Designing a minibinder for a YokE-like PH domain

An exposed strand edge offers backbone hydrogen bonds, but water can satisfy those too, so a binder must also fit the side chains around it. On our target, a YokE-like PH domain-containing protein from Erysipelotrichales, that means dealing with nonpolar and positively charged residues side by side, along with a neighboring helix at the end of the chain.

Target sequence: MKEEQIKDILLKHKIDYTKNSTIWGTIIPSISAYENGLGEVMHVMKDHILHFNSKGIAIIAVDDMLGIPREKQLVFINKSDIHGIKIRMRRTKFILSIQTNRGLIEYKIRKSILGAPWHKENLSYLLLQTV

Starting binder, 94 residues: MVSEEEFVEKIAKRLQEGKVKLTVEKKGKTADITIKPNKEDNEIVIELERTNEEAIKILELIIKYMEKNGEDKEKLKEVKKILEKLKKEVKKEQ

Structure prediction before any mutation:
Amino acid sequence: MKEEQIKDILLKHKIDYTKNSTIWGTIIPSISAYENGLGEVMHVMKDHILHFNSKGIAIIAVDDMLGIPREKQLVFINKSDIHGIKIRMRRTKFILSIQTNRGLIEYKIRKSILGAPWHKENLSYLLLQTV
Amino acid sequence: MVSEEEFVEKIAKRLQEGKVKLTVEKKGKTADITIKPNKEDNEIVIELERTNEEAIKILELIIKYMEKNGEDKEKLKEVKKILEKLKKEVKKEQ
Repeated sequence: MKEEQIKDILLKHKIDYTKNSTIWGTIIPSISAYENGLGEVMHVMKDHILHFNSKGIAIIAVDDMLGIPREKQLVFINKSDIHGIKIRMRRTKFILSIQTNRGLIEYKIRKSILGAPWHKENLSYLLLQTV
Repeated sequence: MVSEEEFVEKIAKRLQEGKVKLTVEKKGKTADITIKPNKEDNEIVIELERTNEEAIKILELIIKYMEKNGEDKEKLKEVKKILEKLKKEVKKEQ
């Protein structure tokens, strides 16, 4: 999967693309994820692309069988609905927690993703810019 | 991938600049080091979960960088107190 594919989908949906702000996460299922528009298909396709920009977070499901982002499975969470974002750094994996008006959305974040080399670089960049 | 030392150096700089706040909470054999930006809206909070021994080493490295790079003795004193508190809590459980 190429980061350019993700950029093209975002731009097609008029979502601003921010450099080094795209990571890969595995959703931790919750009712709050459904309340934020992550429906049944996005719970079956457990791997998601998360893109952070100045207006919020774009979330795109990954089709594991095709190794492509699924344009029809895109959700945008507005910054106005986000109360906080936390990254809990464990030695082998991270937990991303997004606190929203409609509850907590969580992702398991691996340090690297096979077939998505941009993930490791972008995650490192995000951590350095956040502090 | 950024090294832990690079990450810790950035934290120390941000502490000296007064742009982040550091807290530590011991949870048995582990400790959580929390880095929170002082600006409120939609800021990402970083939480490092480490063994008590690793957390002590991280705090010592933060202090080392703060001593090298900054003049804010109040901020440095705060971090030193956090370190001493963690060390005392670790000793109590032996």

In the starting design, the binder's third strand pairs with the target strand from I85 to M89. The binder's N-terminus and first helix lie against the target's last helix and terminal residue, V131. Every structure here, and every gain, loss or tie, is a computational estimate rather than a measurement. Each mutant is built on the running best, initially the starting design, and compared with it.

The R14K/E54K mutant is scored against the running best, and its predicted binding is about equivalent. In the binder's first helix, R14 touches target V131 and hydrogen bonds to its backbone, whereas lysine only grazes target L128 and Q129. In the second helix, the charge reversal removes E54's salt bridge to target R91. Neither interaction appears essential, and the starting design stays.

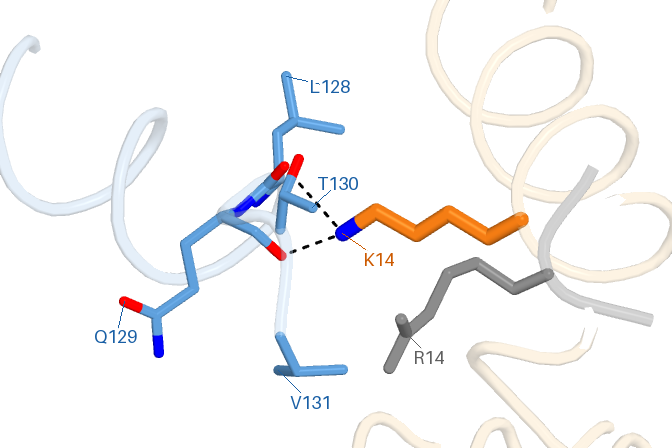
R14K near target L128, Q129, T130 and V131, with the old side chain gray, the new one orange and target residues blue. Here and below, any dashes link polar atoms that lie close in one sampled model; the text counts only contacts that most of the models share.

The next substitution is I11A, and the modelled hold on the target is neither tighter nor looser. Isoleucine in the first helix rests against target V131, which alanine hardly reaches. Other binder residues also cover that valine, which may be why this contact can be spared. The running best is unchanged.

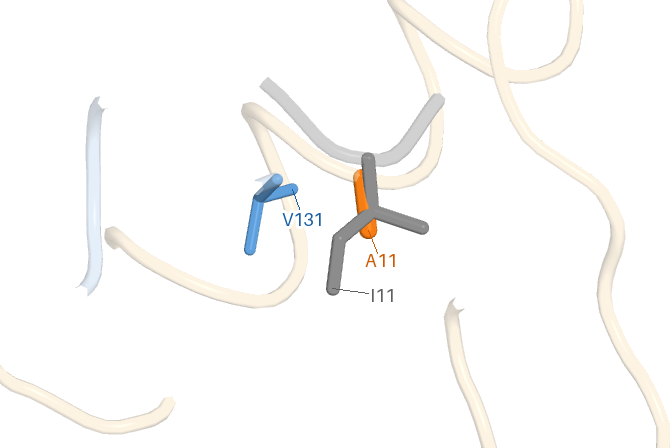
I11A beside target V131.

The F7T/K10E mutant is predicted to bind worse and is set aside. From the first helix, F7 reaches target M89, L127 and V131, but the smaller, more polar threonine keeps only M89. Glutamate at 10 touches target L128 but loses lysine's hydrogen bond to that backbone. Poorer nonpolar coverage is a plausible cause, although the substitutions are not separated here.

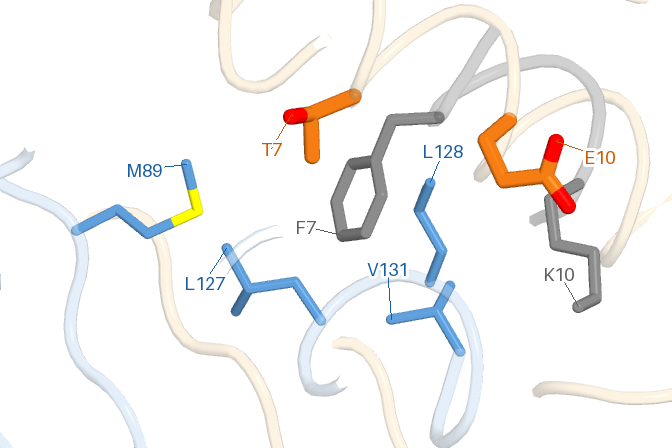
F7T/K10E with target M89, L127, L128 and V131.

For V20Y/R50Y, the computed verdict is unfavorable, so neither is kept. Tyrosine at 20, in the first strand, improves on valine's faint contact with target V131 and hydrogen bonds to the backbone of target T130. Tyrosine at 50, in the third strand, gives up arginine's hydrogen bond to the backbone of target M89. Binder I46 also loses touch with target I87 and M89, so the peripheral gain may come at the center's expense.

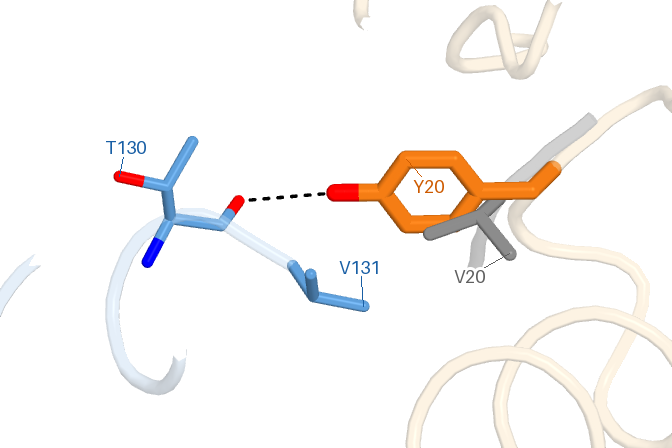
V20Y beside target T130 and V131.

Introduced into the binder, L48R severely compromises predicted affinity and is discarded. Leucine in the third strand only brushes target M89. Arginine makes fuller contact, but binder F7 loses its contacts with target M89 and L127. A long, charged side chain probably disrupts this nonpolar cluster. This single substitution shows that a residue with little direct contact can still matter greatly.

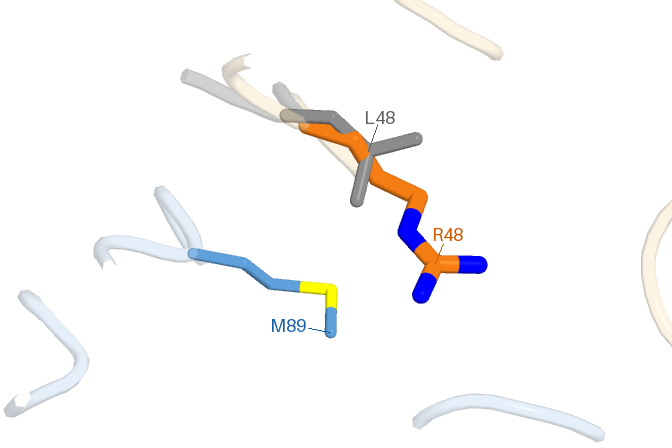
L48R beside target M89.

The E43W/V45I/L48F/E49A mutant shows poorer binding in the model and is not retained. Tryptophan, in the loop before the third strand, gains contact with target K79, I82 and I85 and a backbone hydrogen bond to I85. Isoleucine at 45 preserves the strand pairing, and phenylalanine at 48 meets target M89. At 49, however, both the salt bridge to target R90 and the backbone pairing with M89 disappear. Fraying at that end may outweigh the gains, but no single substitution can be blamed.

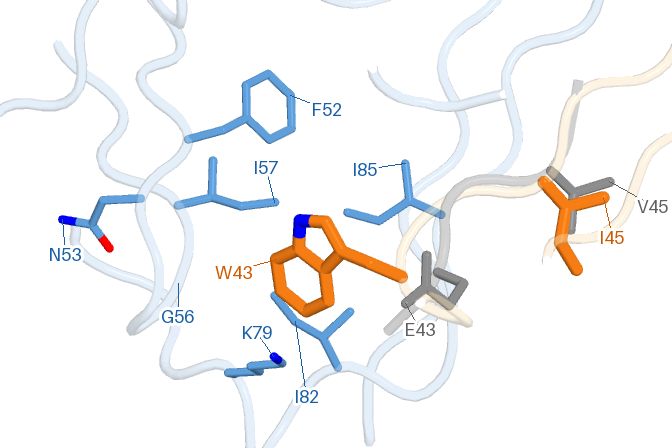
V45I and E43W among target residues including K79, I82 and I85.

When M1F is scored against the running best, its predicted binding is better. The binder's N-terminal methionine touches target K120 and S124. Phenylalanine keeps these and extends to target F94, K111, L123 and L127. The ring seems to suit a patch made of nonpolar side chains and the hydrocarbon stems of lysines. M1F becomes the running best.

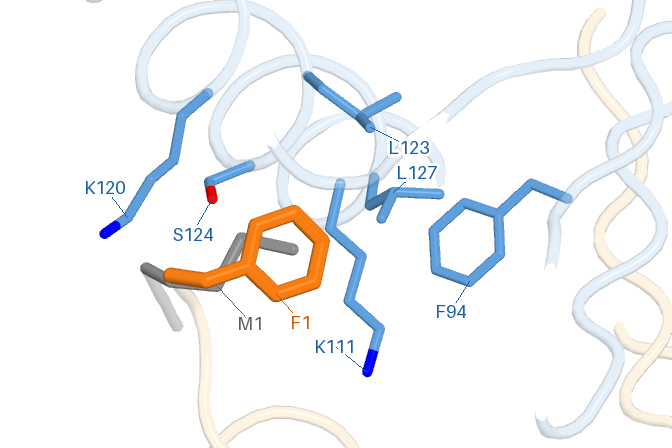
M1F with target F94, K111, K120, L123, S124 and L127.

With V45A/I46E/R50Q/E54R, the computed hold is far looser, and the mutant is dropped. No reliable bound arrangement emerges, so we can reason only from the old contacts. V45 pairs with the target strand, I46 lies against target I87, M89 and T130, R50 bonds to the backbone of target M89, and E54 pairs with target R91. A carboxylate in I46's largely nonpolar surroundings should be costly, and arginine at 54 could repel R91, but both explanations are conjecture.

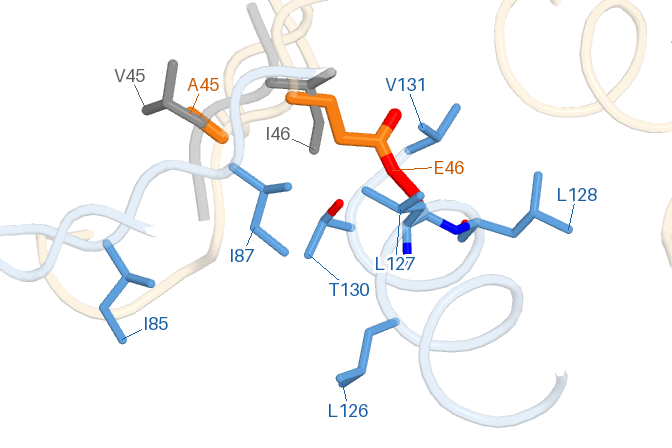
I46E and V45A with target residues including I85, I87, L127, T130 and V131.

The E43V/I44F mutant is expected to bind worse, so M1F remains the running best. Valine at 43 makes fuller contact with target I85 than glutamate does. At the start of the third strand, phenylalanine meets the same target residues as I44: I85, I87 and T130. Neighboring binder I46 trades target I87 for L127, hinting that the ring crowds it, though the contacts offer no firm explanation.

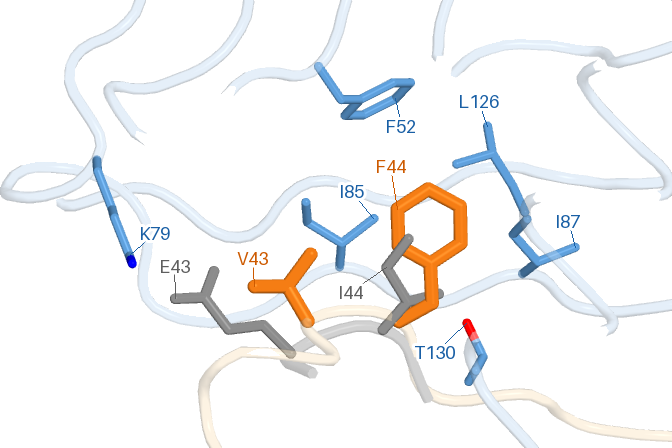
I44F and E43V with target residues including K79, I85, I87 and T130.

Looking at E6L/E49D, the predicted verdict is unfavorable, and the pair is left behind. E6, in the first helix, scarcely meets target L128, and leucine finds no lasting partner. Aspartate at 49 retains glutamate's backbone pairing with target M89 and salt bridge to target R90. The contacts do not explain this loss.

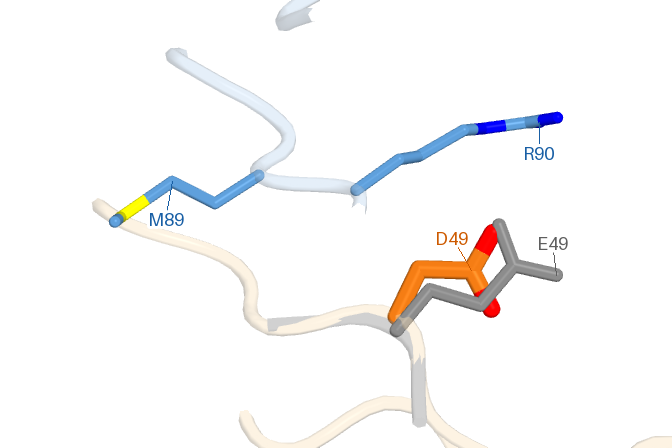
E49D beside target M89 and R90.

Introducing I46V/L48A lowers the modelled affinity, and neither substitution is carried forward. Valine at 46 keeps target M89 and T130 but exchanges I87 for L127, while alanine at 48 still touches M89. Binder E49 loses its salt bridge to target R90, and binder K10 and R50 lose hydrogen bonds to the target backbone. Trimming both side chains may leave the center underfilled and shift the surrounding contacts.

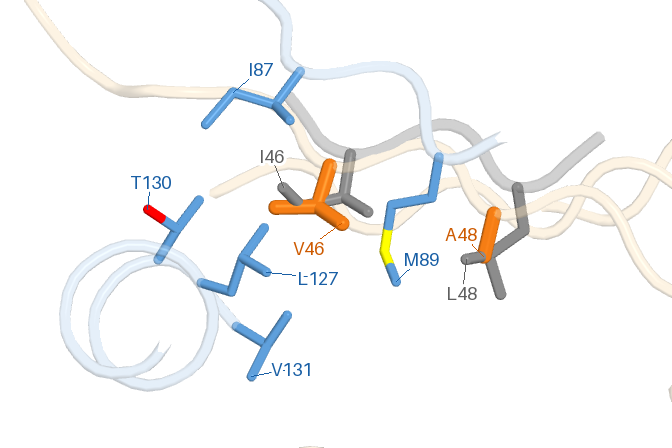
I46V/L48A with target I87, M89, L127, T130 and V131.

The V45D/E47I mutant shows better predicted binding and becomes the running best, with F1 retained. Both third-strand positions keep their backbone hydrogen bonds. Aspartate at 45 loses valine's contact with target K86, and isoleucine at 47 gives up the salt bridge to K86 while still lying against target K86 and R88. Binder D32 gains a salt bridge to R88, although binder K27 also comes near that positive charge. Isoleucine favors strands and aspartate may suit the basic surroundings, but we cannot divide the credit.

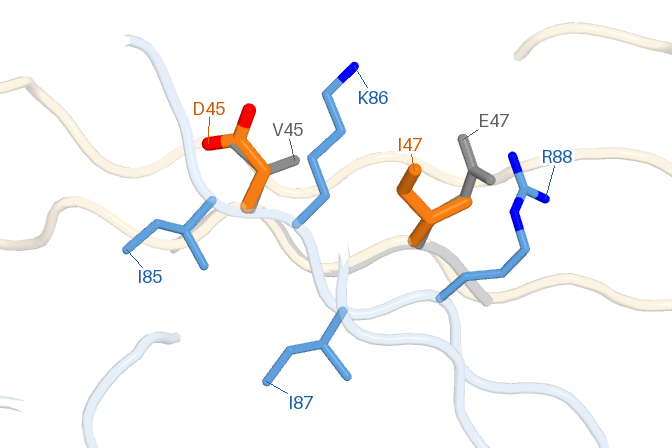
E47I and V45D across from target I85, K86, I87 and R88.

Scored against this running best, K10A is predicted to be equivalent and is not adopted. Lysine touches target L128 and V131 and hydrogen bonds to the L128 backbone, whereas alanine only skims them. Water may readily replace that bond. The tie also points toward F7T as the likelier cost in F7T/K10E, though alanine does not test a negative charge.

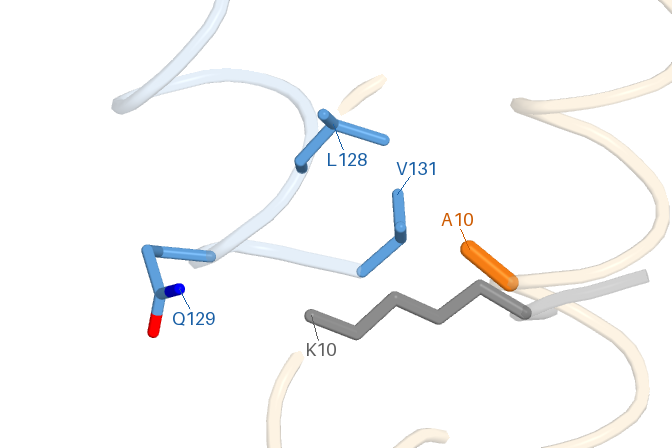
K10A near target L128, Q129 and V131.

The substitution I35V leaves the computed hold much as it was. In the binder's second strand, both isoleucine and valine sit at the fringe of target V131, so removing a methyl group changes little. The running best keeps I35.

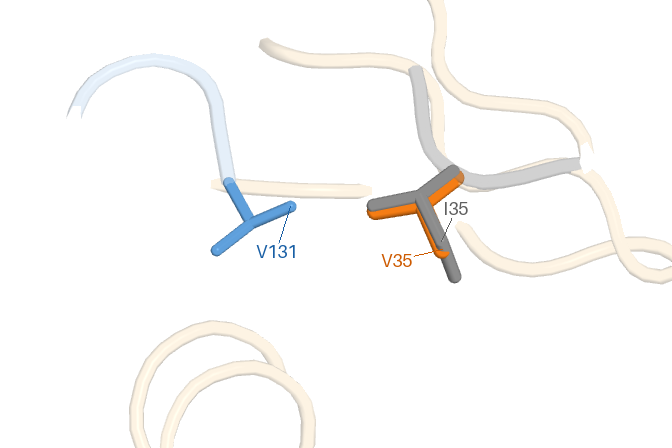
I35V near target V131.

The V2H/F7L/I11Y/E43Q mutant brings no predicted gain or loss and is not taken up. Histidine at 2 loses valine's contact with target L128, and leucine at 7 keeps target M89 while exchanging L127 and V131 for L128. Tyrosine at 11 leaves target V131 to touch L127 and hydrogen bond to its backbone. Position 43 remains marginal. Binder F1 leaves target F94, K111 and K120, while binder I44 gains a hydrogen bond to target Q129, so gains and losses may roughly cancel.

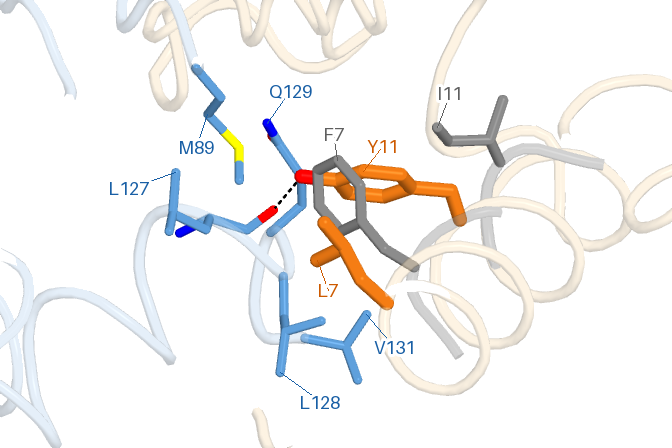
F7L and I11Y with target M89, L127, L128, Q129 and V131.

For F7L/R14N/E43P/I47V, the computed verdict is favorable, and all four enter the running best. Leucine at 7 now keeps target M89, L127 and V131 and adds L128. Asparagine at 14 preserves arginine's hydrogen bond to the backbone of target V131, and valine at 47 preserves isoleucine's strand contacts. Proline at 43 hardly meets the target but may stiffen its loop. The contacts change too little to identify a cause, and F7L has already appeared in a neutral combination.

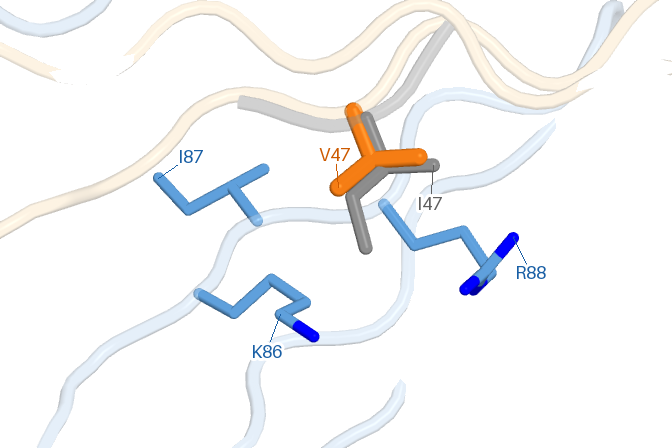
I47V across from target K86, I87 and R88.

Introduced together, F1Y/I11V/I46A/L48Y sharply reduce predicted affinity and are rejected. Tyrosine at 1 loses target L123 and L127, while valine at 11 still touches target V131. Alanine at 46 only grazes target I87, M89, T130 and V131, all of which isoleucine covers. Tyrosine at 48 meets target M89, but binder L7 no longer does. Disruption at 46 and 48 is a reasonable suspect, since every mutant altering either position has fared worse.

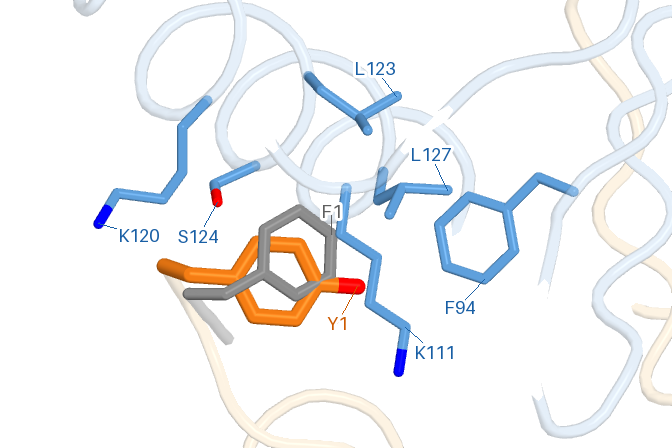
F1Y with target F94, K111, K120, L123, S124 and L127.

The F1M mutant shows essentially unchanged binding in the model, so F1 stays. Methionine loses target K111 and L127 but reaches F94, K120 and L123, a broader reach than in the starting design. This qualifies the earlier M1F result: the ring's advantage appears to depend on the rest of the binder, and here methionine covers the patch well enough.

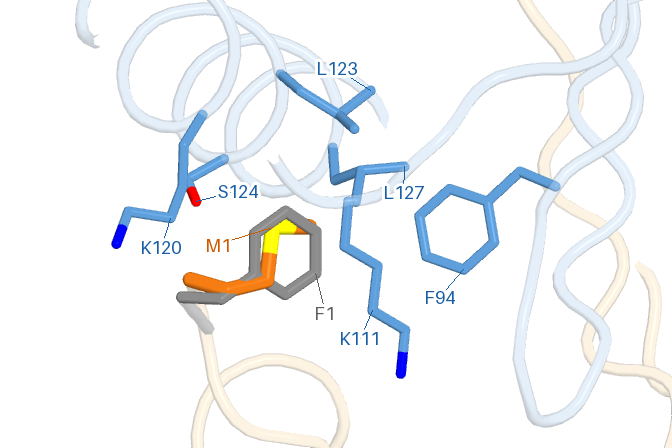
F1M with target F94, K111, K120, L123, S124 and L127.

The best design overall carries M1F/F7L/R14N/E43P/V45D/E47V relative to the start. It is predicted to bind far better than the starting design, and its interface is modelled with confidence.

Final binder: FVSEEELVEKIAKNLQEGKVKLTVEKKGKTADITIKPNKEDNPIDIVLERTNEEAIKILELIIKYMEKNGEDKEKLKEVKKILEKLKKEVKKEQ

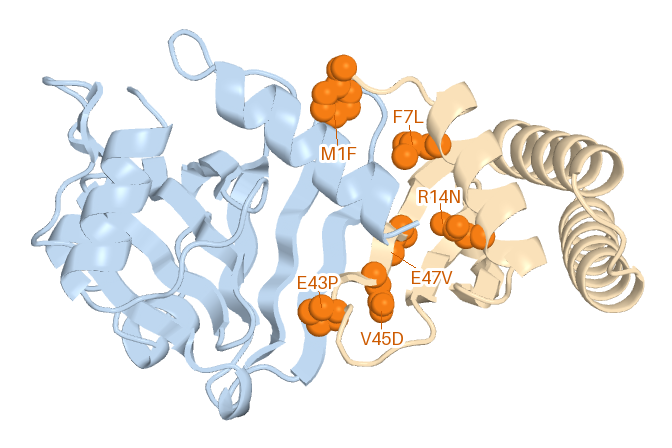
The whole final complex, with the target pale blue, the binder pale orange and side chains that differ from the start as orange spheres.

The predictions favor a binder whose third strand pairs with target I85, I87 and M89 through the backbone at positions 45, 47 and 49. Between these, they favor medium-sized aliphatic side chains, I44, I46 and L48, against the target's nonpolar surface. Arginine at 48 is the clearest thing to avoid. Mutants with smaller or charged residues at 46, alanine at 48, or aromatic rings at 44 or 48 also lose, though always alongside other substitutions.

On the basic side of the target strand, the favored combination is aspartate at 45 and isoleucine or valine at 47, with binder D32, E49 and E54 pairing with target R88, R90 and R91. E49 and R50 are worth retaining, as mutants replacing them all fare worse, while the salt bridges from 47 and 54 appear dispensable.

Against the target's last helix, the predictions favor phenylalanine at 1, with methionine comparable in the final design, and leucine or phenylalanine at 7 rather than threonine. Positions 10, 11, 14 and 35 tolerate the smaller or similar residues tried. Added contacts at the rim are no guarantee of a predicted gain, so preserve the paired strand and its nonpolar center first.